# Editing a Minibinder Against Ribosomal Protein bS6

The target is the small ribosomal subunit protein bS6 from Nitrospirota.

Target sequence: MNIYESMIILNAAISDEEADTAVTRIKDLITGQGGEVLKVDVWGRRKLSYEIKKQKKGLYVLLFYKAPASTIRKLEELFKVFDTVVKYIIFRLGRKQVQNLEKAEPATETPAEQKIQG

Starting binder sequence, 88 residues: GLIEYNIQVEGQPFRVYAPGKLSKKAKKKVIKKAKKLAKKVNKLGYEGFYYTEFKYKGKTYYLKMYNFYEKNKKLKAPSKVTYIDLNN

Here is the predicted structure of the unmutated complex.
Amino acid sequence: MNIYESMIILNAAISDEEADTAVTRIKDLITGQGGEVLKVDVWGRRKLSYEIKKQKKGLYVLLFYKAPASTIRKLEELFKVFDTVVKYIIFRLGRKQVQNLEKAEPATETPAEQKIQG
Amino acid sequence: GLIEYNIQVEGQPFRVYAPGKLSKKAKKKVIKKAKKLAKKVNKLGYEGFYYTEFKYKGKTYYLKMYNFYEKNKKLKAPSKVTYIDLNN
């Protein structure tokens, strides 16, 4: 079993209910392969660094999961046919990244979202 | 422990692992390092997951950039995290 991290950009125009359905389908694929979803971090709707399919915004979802390596091809197949998924990246975490993941807790308050000029 | 933050810098998504709650000055340092990381990653031109660390006031900060901009050919999944030395 390896630990993976995926940033998935969903179509920003979908409802929150549709987004939950999409995330659940992804989680079900992972668990169906004998894996475990460790964390789901929905960042929300954010500006894209460039337009993708004429969209200037995307719904960012960060997933951390443990799975057999064979799961990755199945996830990629789902992402390629799943119309809701605009873009995705899948990474295998190394030991340092796993340690940081295990040590980290969400910030309890971030009064203002980080406003970063382009 | 570490405290995690999700930030965007110049439209690029980053995850920060900080040794404590970010002060105003520490936040400015993180943003400066994120801009430097983004510049190096953009020069490489590969879609990917990029990682660096830096010290500020004797404590280590960890910075991850999720780069979706692809100037060069695609990575095979799953990709490995690429370390970028900001002092080079």

Every structure and every effect described here was computed by a structure prediction model; nobody has measured binding.

## 1. Val81Glu

The first candidate carried one edit, Val81Glu, in a loop of the binder. In the parent sequence, here the starting design, Val81 packed against the target's Gln97. The edit replaced a small hydrophobic side chain with a longer, negatively charged one.

Predicted affinity was essentially unchanged, so the parent sequence stayed as it was. Glu81 lost the packing on Gln97 and made only marginal contact with the target's Phe91, Arg92 and Gly94. One contact at the rim was perhaps too small a part of the interface for its loss to register.

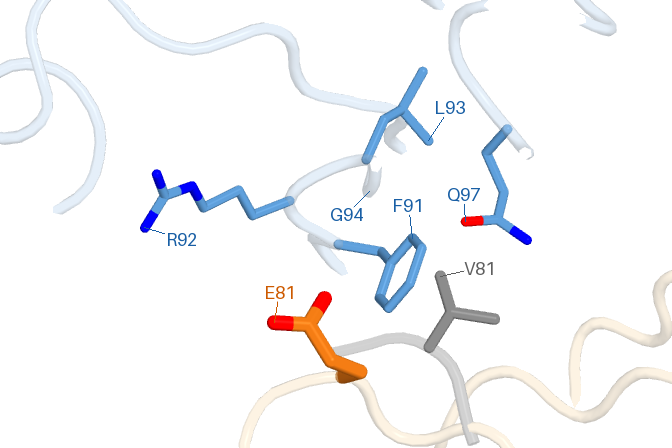
Val81Glu in close-up, with the old side chain in gray, the new one in orange and the target's Phe91, Arg92, Leu93, Gly94 and Gln97 in blue. The close-ups each come from a single predicted structure, whose polar contacts are dashed; the text goes by what most predictions agree on, which may be fewer bonds.

## 2. Ile3Tyr and Asn6Leu

Both edits fell on the binder's first strand. Ile3 packed on the target's Ala107. Asn6 hydrogen-bonded to the target's Asp41 and packed on its Trp43. Ile3Tyr brought in a larger aromatic residue, while Asn6Leu swapped a polar side chain for a greasy one.

This candidate was predicted to bind far more weakly than the parent sequence, which was kept. The model could not place the variant reliably, so its new contacts cannot be read. Leucine cannot hydrogen-bond to Asp41 through its side chain, which may have contributed, but the two edits were not separated.

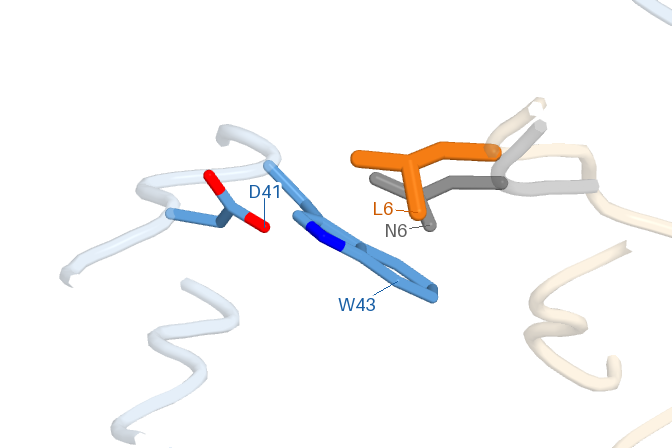
Asn6Leu in close-up, with the target's Asp41 and Trp43.

## 3. Pro13Thr and Tyr69Phe

Pro13, on the binder's second strand, packed on the target's Trp43 and Tyr60. Tyr69, in a loop, packed on the target's Tyr50. Pro13Thr introduced a small polar residue, and Tyr69Phe removed only a hydroxyl group.

The pair underperformed the parent sequence in silico, and neither edit was carried forward. Yet Thr13 and Phe69 kept the packing of the residues they replaced. Elsewhere, the binder's Tyr83 gained packing on the target's Phe91, and its Arg15 lost packing on Leu62. These modest changes don't clearly explain the drop.

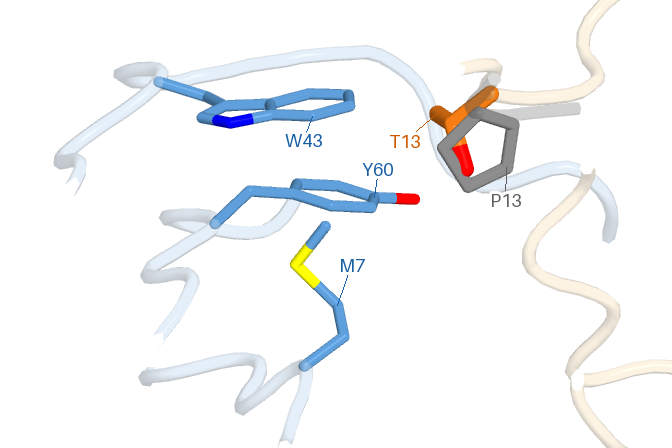
Pro13Thr in close-up, with the target's Met7, Trp43 and Tyr60.

## 4. Arg15Tyr and Pro78Asp

Arg15, on the second strand, formed a salt bridge with the target's Asp41 and packed on Leu62 and Phe64, although it also sat near the like-charged Lys39. Pro78, in a loop, packed on the target's Ile72. The edits were Arg15Tyr and Pro78Asp.

Together they were expected to hurt binding, and the parent sequence remained in place. The binder shifted on the target. Tyr15 hydrogen-bonded to Asp41 and Trp43 and packed on Trp43 and Leu62, while Asp78 formed a salt bridge with the target's Lys80 and packed on Lys80 and Tyr88. The binder's Glu4 lost packing on Glu105 and Pro106. An uncharged tyrosine cannot replace arginine's salt bridge to Asp41, which is one possible reason, but the shared result cannot be assigned to either edit.

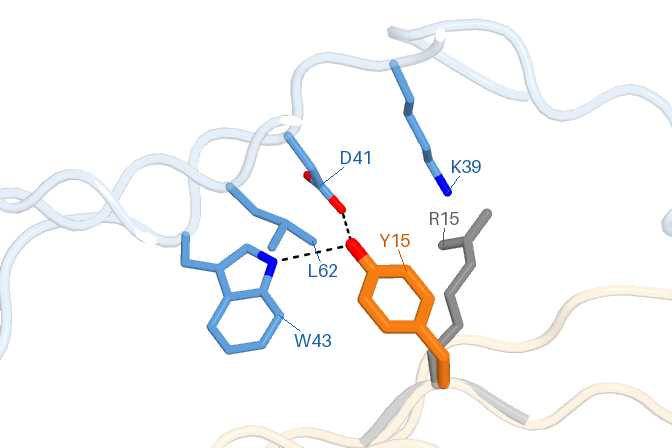
Arg15Tyr in close-up, the old binder laid onto the new pose, with the target's Lys39, Asp41, Trp43 and Leu62.

## 5. Asn6Met

This candidate returned to position 6 with a single edit, Asn6Met. As before, the asparagine in the parent sequence hydrogen-bonded to the target's Asp41 and packed on Trp43.

Computed binding went down sharply, and the edit was dropped. Met6 still packed on Trp43 but had no hydrogen bond to Asp41. Nearby, the binder's Glu4 lost packing on Glu105 and Pro106, and its Glu47 lost packing on Ile89. Since the tryptophan contact survived, the missing polar partner for Asp41 is the likelier cause.

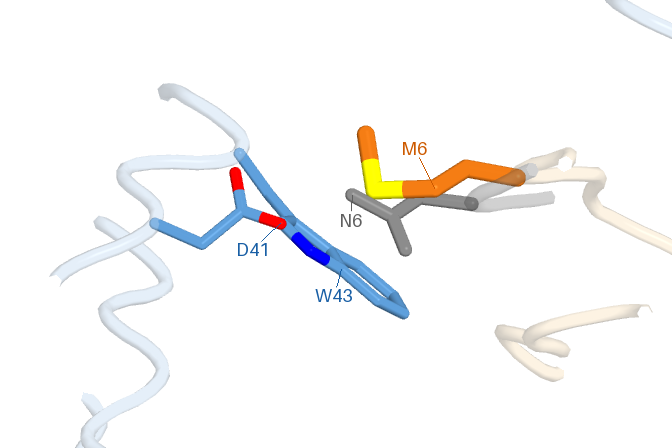
Asn6Met in close-up, with the target's Asp41 and Trp43.

## 6. Glu10Ser

Glu10 sat in a loop and made only glancing contact with the target's Ile116 and Gln117. Glu10Ser shortened the side chain and removed its negative charge.

The candidate was predicted to bind less well than the parent sequence, which was retained. Ser10 had no lasting contact with the target. The binder's Leu2 also lost packing on Lys103, Gln8 on Arg46 and Arg15 on Leu62. Glu10 touched so little to begin with that its own contacts don't account for the result.

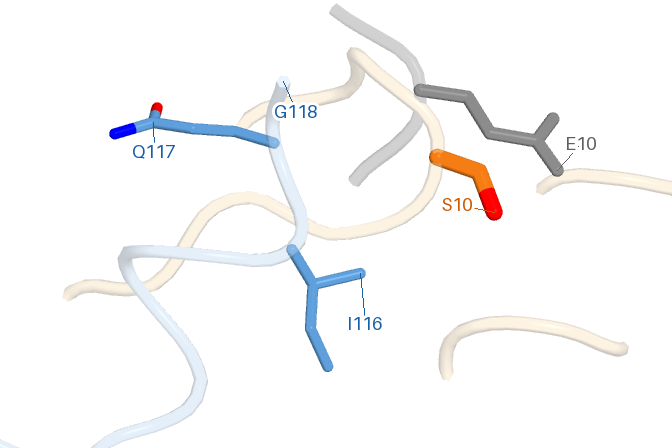
Glu10Ser in close-up, with the target's Ile116, Gln117 and Gly118.

## 7. Leu2Phe and Val9Ile

Both edits enlarged hydrophobic residues on the first strand. Leu2 packed on the target's Asn100, Lys103 and Ala104, and its backbone paired with Lys103 and Glu105. Val9 only brushed Ile116.

Predicted affinity was lower, and the parent sequence was kept. Phe2 preserved all of Leu2's packing and backbone hydrogen bonds, whereas Ile9 had no steady contact. The binder's Glu4 gained packing on Ala104 and Tyr83 gained it on Phe91, while Glu47 lost its packing on Ile89. This mixed picture gives no clear reason, and the edits were not tested apart.

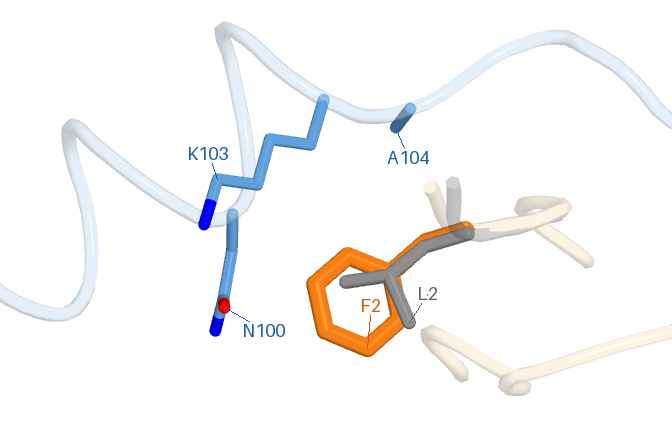
Leu2Phe in close-up, with the target's Asn100, Lys103 and Ala104.

## 8. Gly11Asn

Gly11 lay in the loop between the binder's first two strands, barely reaching the target's Lys47, Leu48 and Ser49. Gly11Asn gave this position a polar side chain where there had been none.

The edit was predicted to strengthen binding, and the candidate became the new parent sequence. Asn11 packed on Lys47 and Ser49, and its backbone hydrogen-bonded with that of Ser49. The added side chain probably helped by filling space beside a polar stretch of the target that glycine had left almost untouched.

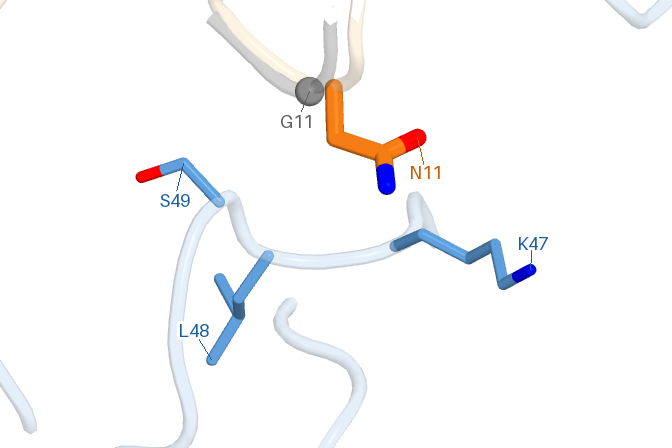
Gly11Asn in close-up, with the target's Lys47, Leu48 and Ser49.

## 9. Tyr66Ile

With Asn11 now in the parent sequence, the next edit was Tyr66Ile, on the binder's fourth strand. Tyr66 hydrogen-bonded to the target's Glu5 and packed on Met7, Trp43, Leu62 and Ile89 as well as on Glu5 itself.

In silico, this candidate fell far below the parent sequence, which was left unchanged. The model gave no dependable placement for the variant, so what Ile66 touched is unknown. Isoleucine is smaller than tyrosine and has no hydroxyl, so it probably could not satisfy both Glu5 and the surrounding hydrophobic residues.

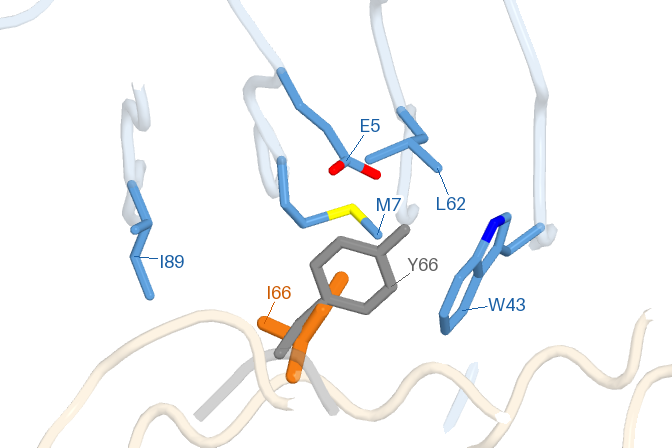
Tyr66Ile in close-up, with the target's Glu5, Met7, Trp43, Leu62 and Ile89.

## 10. Asn6Glu

Position 6 came up again, this time with a charged replacement, Asn6Glu. Asn6 still hydrogen-bonded to the target's Asp41 and packed on Trp43.

A large loss of binding was predicted, and asparagine stayed. Glu6 formed a salt bridge with the target's Arg46 but lost both earlier contacts, and the binder shifted. Leu2 lost packing on Asn100 and Lys103, while Arg15 gained packing on Trp43. Glutamate's negative charge is a poor match for Asp41, and the new salt bridge evidently did not compensate in the model.

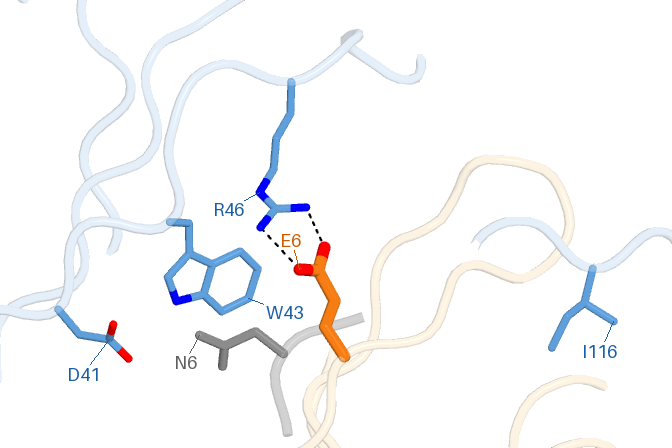
Asn6Glu in close-up, with the target's Asp41, Trp43, Arg46 and Ile116.

## 11. Tyr5Arg and Phe49Glu

Two aromatic residues were replaced by charged ones. Tyr5, on the first strand, packed on the target's Ala107. Phe49, on the third strand, packed on Glu5, Ile89, Ile90 and Phe91. The edits were Tyr5Arg and Phe49Glu.

The pair outperformed the parent sequence in silico, and both edits were carried forward. Arg5 kept the packing on Ala107. Glu49 still packed on Glu5, Ile89 and Phe91, though it sat near the like-charged Glu5. The binder's Val81 gained packing on Gln97, but its Glu53 lost a salt bridge with Lys96. The contacts don't explain the gain, nor do they show which edit supplied it.

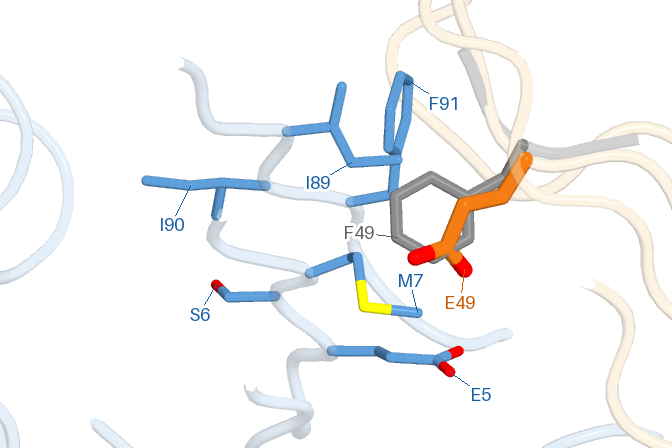
Phe49Glu in close-up, with the target's Glu5, Ser6, Met7, Ile89, Ile90 and Phe91.

## 12. Tyr17Asn and Tyr51Arg

The parent sequence now carried Arg5, Asn11 and Glu49. Tyr17, on the second strand, packed on the target's Asn100 and Ala104, and Tyr51, on the third, packed on Gln97. Both were edited: Tyr17Asn and Tyr51Arg.

The modelled effect was a severe loss of affinity, so neither edit was kept. No trustworthy pose emerged for the variant, leaving its contacts unknown. Losing two aromatic surfaces at once may have been too costly, but the edits cannot be judged individually.

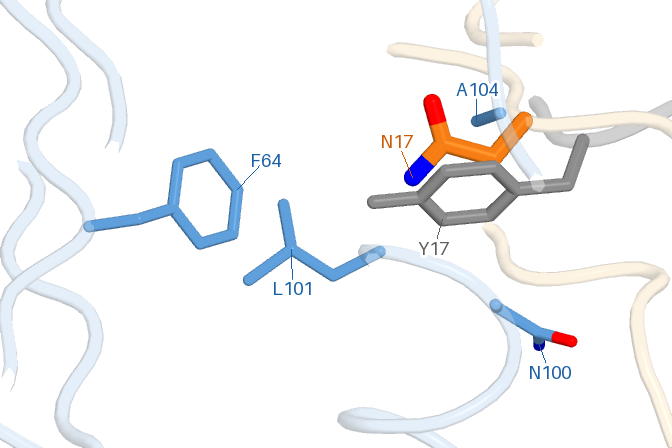
Tyr17Asn in close-up, the variant laid onto the earlier design's pose, with the target's Phe64, Asn100, Leu101 and Ala104.

## 13. Glu4Phe

Glu4, on the first strand, formed a salt bridge with the target's Lys39, though Asp41 was a like-charged neighbor. It packed on Ala104, Glu105 and Pro106, and its backbone paired with Glu105 and Ala107. Glu4Phe exchanged the charge for an aromatic ring.

The edit was expected to hurt binding badly, and the parent sequence stood. Phe4 retained the packing and the backbone pairing but not the salt bridge. The binder's Leu2 lost its packing on Asn100 and Lys103 and its backbone hydrogen bond with Lys103, while Tyr17 and Tyr62 gained packing on Leu101. Phenylalanine has no charge to offer Lys39, a likely part of the loss.

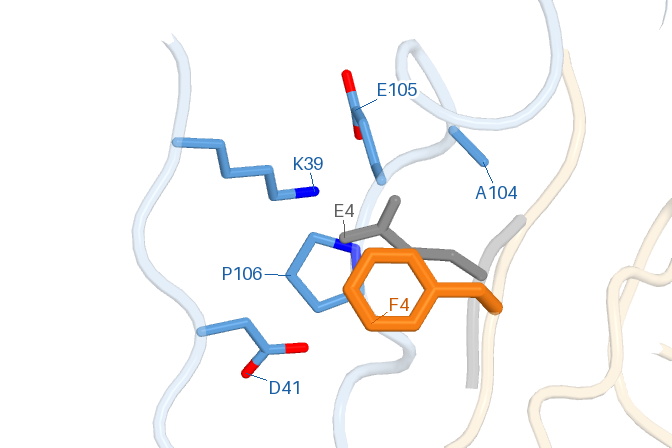
Glu4Phe in close-up, with the target's Lys39, Asp41, Ala104, Glu105 and Pro106.

## 14. Pro78Glu

This candidate tested the loop position 78 alone, with Pro78Glu. In the current parent sequence, Pro78 made only slight contact with the target's Phe91.

Predicted binding was much weaker, and proline was retained. Glu78 did gain contacts: a hydrogen bond to the target's Tyr4 and packing on Tyr4 and Arg92. Meanwhile, the binder's Glu49 lost packing on Glu5, Tyr66 on Ile89 and Tyr69 on Tyr50. The contacts don't establish why the penalty was so large, but new local contacts were clearly no guarantee of a better prediction.

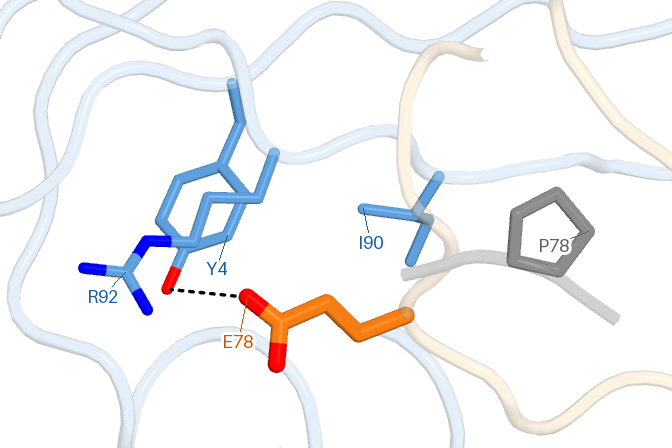
Pro78Glu in close-up, the old binder laid onto the new pose, with the target's Tyr4, Ile90 and Arg92.

## 15. Asn6Tyr and Glu49Lys

Asn6 again hydrogen-bonded to the target's Asp41 and packed on Trp43. Glu49 packed on Glu5, Ile89 and Phe91 despite the like charge of Glu5. The candidate combined Asn6Tyr with Glu49Lys, which reversed the charge at position 49.

It underperformed the parent sequence by a wide margin in silico, and both edits were discarded. Lys49 formed salt bridges with the target's Glu5 and Glu113, but Tyr6 hydrogen-bonded to and packed on Arg46 instead of engaging Asp41 and Trp43. The binder shifted, and Leu2 lost contacts with Asn100 and Lys103. Losing the Asp41 partner may again have mattered; the effect of Lys49 alone remains unknown.

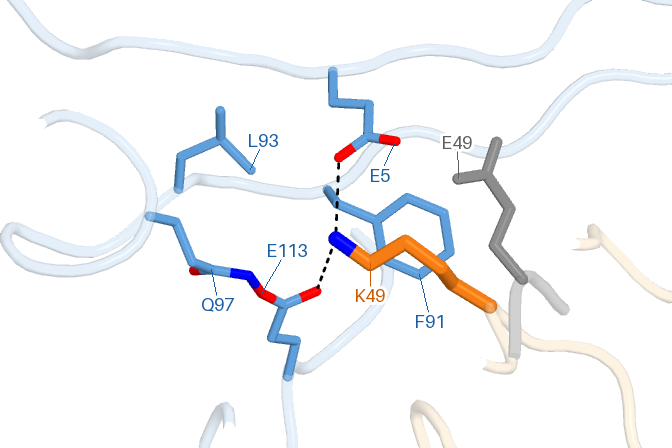
Glu49Lys in close-up, the old binder laid onto the new pose, with the target's Glu5, Phe91, Leu93, Gln97 and Glu113.

## 16. Phe14Trp and Tyr17Gln

Both edits lay on the second strand. Phe14 touched the target's Trp43 only lightly, and Tyr17 packed on Asn100 and Ala104. Phe14Trp enlarged one aromatic residue, and Tyr17Gln replaced another with a polar side chain.

Computed binding dropped steeply, so the parent sequence was unchanged. Trp14 made the same faint contact as Phe14, but Gln17 hardly met Asn100 and Ala104. Leu2 lost packing on Asn100 and Lys103, and Arg15 gained a salt bridge with Glu5. Glutamine lacks tyrosine's aromatic surface, which probably weakened the packing here, although Phe14Trp may also have contributed.

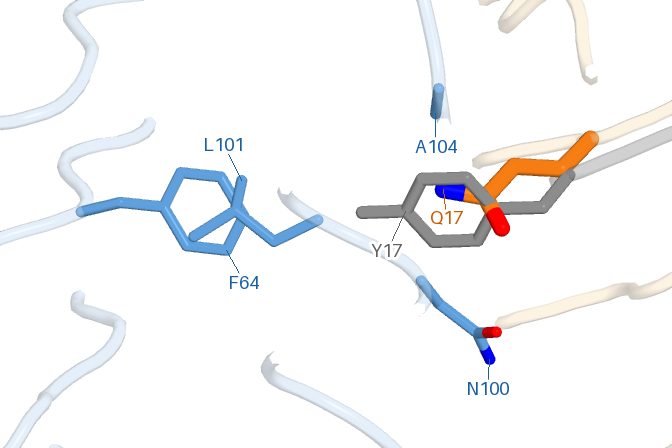
Tyr17Gln in close-up, with the target's Phe64, Asn100, Leu101 and Ala104.

## 17. Glu4Tyr and Tyr66Phe

Glu4 held its salt bridge with the target's Lys39, along with its packing and backbone pairing along residues 104 to 107. Tyr66 hydrogen-bonded to Glu5 and packed on Glu5, Met7, Trp43, Leu62 and Ile89. The edits were Glu4Tyr and Tyr66Phe.

The two together were predicted to weaken binding greatly, and neither was adopted. Tyr4 kept the packing and backbone pairing but lost the salt bridge. Phe66 still packed on Met7, Trp43 and Leu62, but not on Glu5 or Ile89, and its hydrogen bond was gone. One edit removed a charge and the other a hydroxyl, so lost polar partners offer a plausible reason, in unknown shares.

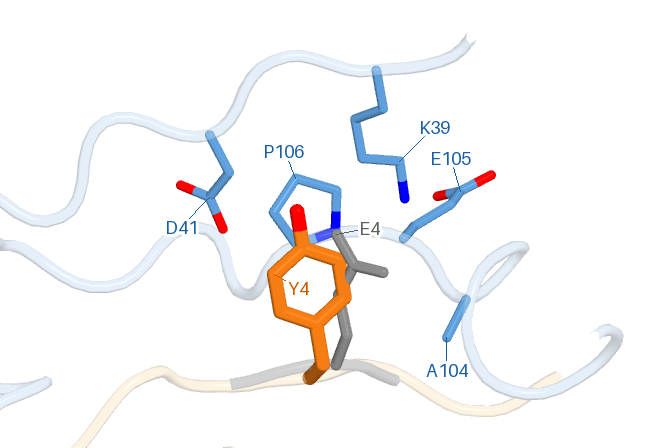
Glu4Tyr in close-up, with the target's Lys39, Asp41, Ala104, Glu105 and Pro106.

## 18. Arg15Lys and Phe68His

Arg15 formed its salt bridge with the target's Asp41 and packed on Leu62 and Phe64. Phe68, in a loop, packed on Met7, Ile9, Lys87, Tyr88 and Ile89, and its backbone hydrogen-bonded to Tyr50. Arg15Lys kept the positive charge, while Phe68His put a more polar ring among largely hydrophobic neighbors.

Predicted affinity was far lower, and the parent sequence was retained. The model reached no firm placement, so the new contacts are unknown. Histidine's polarity may suit that hydrophobic pocket poorly, but Arg15Lys could also share the blame.

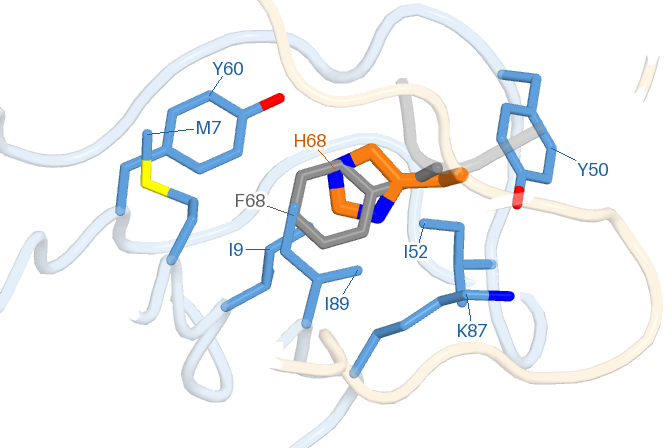
Phe68His in close-up, the variant laid onto the earlier design's pose, with the target's Met7, Ile9, Tyr50, Ile52, Tyr60, Lys87 and Ile89.

## 19. Tyr17Phe and Pro78Gly

Tyr17 packed on the target's Asn100 and Ala104, and Pro78 grazed Phe91. Tyr17Phe removed a hydroxyl but kept the ring. Pro78Gly removed the side chain altogether.

The candidate fell well short of the parent sequence in silico, and neither edit was accepted. Phe17 packed on Leu101 and Ala104 rather than Asn100, and Gly78 gained a backbone hydrogen bond with Ile90. Leu2 again lost its contacts with Asn100 and Lys103 apart from those it made elsewhere. Without its hydroxyl, residue 17 may have been less suited to polar Asn100, but the edits were not separated.

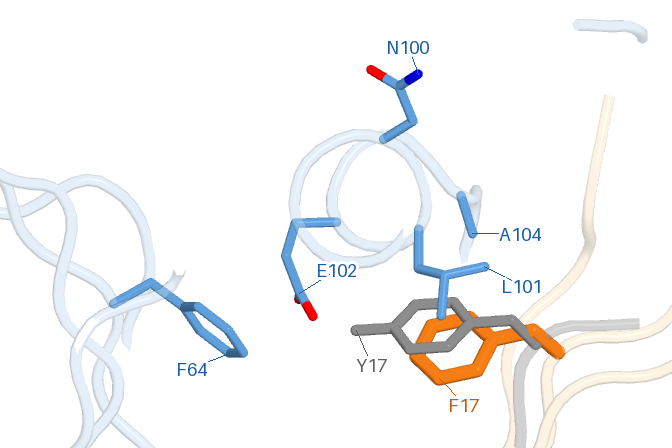
Tyr17Phe in close-up, with the target's Phe64, Asn100, Leu101, Glu102 and Ala104.

## The final design

The best design overall was the parent sequence that stood after the last candidate. It differs from the start by Tyr5Arg, Gly11Asn and Phe49Glu, and its predicted affinity is far higher than that of the starting design.

Final binder sequence: GLIERNIQVENQPFRVYAPGKLSKKAKKKVIKKAKKLAKKVNKLGYEGEYYTEFKYKGKTYYLKMYNFYEKNKKLKAPSKVTYIDLNN

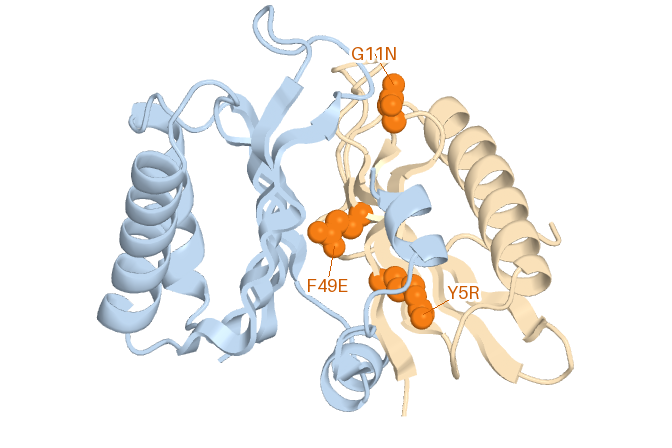
The whole final complex, with the target in pale blue, the binder in pale orange and the side chains that differ from the start as orange spheres.

## What this target wants from a binder

The predictions favor a first strand that pairs with the target's backbone around Lys103 to Ala107 and carries polar side chains facing Lys39 and Asp41. Position 6 has the clearest case: asparagine reaches both Asp41 and Trp43, and leucine, methionine, glutamate and tyrosine were all predicted to be far worse, methionine and glutamate as single edits. At position 4, a negative charge suits Lys39; phenylalanine alone fared far worse, as did tyrosine alongside another edit.

Position 66 favors tyrosine, which joins a hydrogen bond to Glu5 with packing on Trp43 and its hydrophobic neighbors. Isoleucine alone was strongly disfavored, and phenylalanine failed in a pair. Tyrosine also looks preferable at position 17, beside Asn100 and Ala104, though all three replacements there came with other edits. The same caution applies to keeping arginine at 15 and phenylalanine at 68.

In the loops, asparagine at 11 is favored over glycine beside Lys47 and Ser49, and proline at 78 is best left alone: glutamate was much worse by itself, and aspartate and glycine did poorly in pairs. Position 81 tolerated glutamate. Arginine at 5 and glutamate at 49 helped as a pair, but their separate contributions are unresolved.

What to avoid, on these predictions, is trading the polar partners of Lys39, Asp41 or Glu5 for purely hydrophobic side chains, or assuming that a new salt bridge or hydrogen bond will pay for contacts lost elsewhere.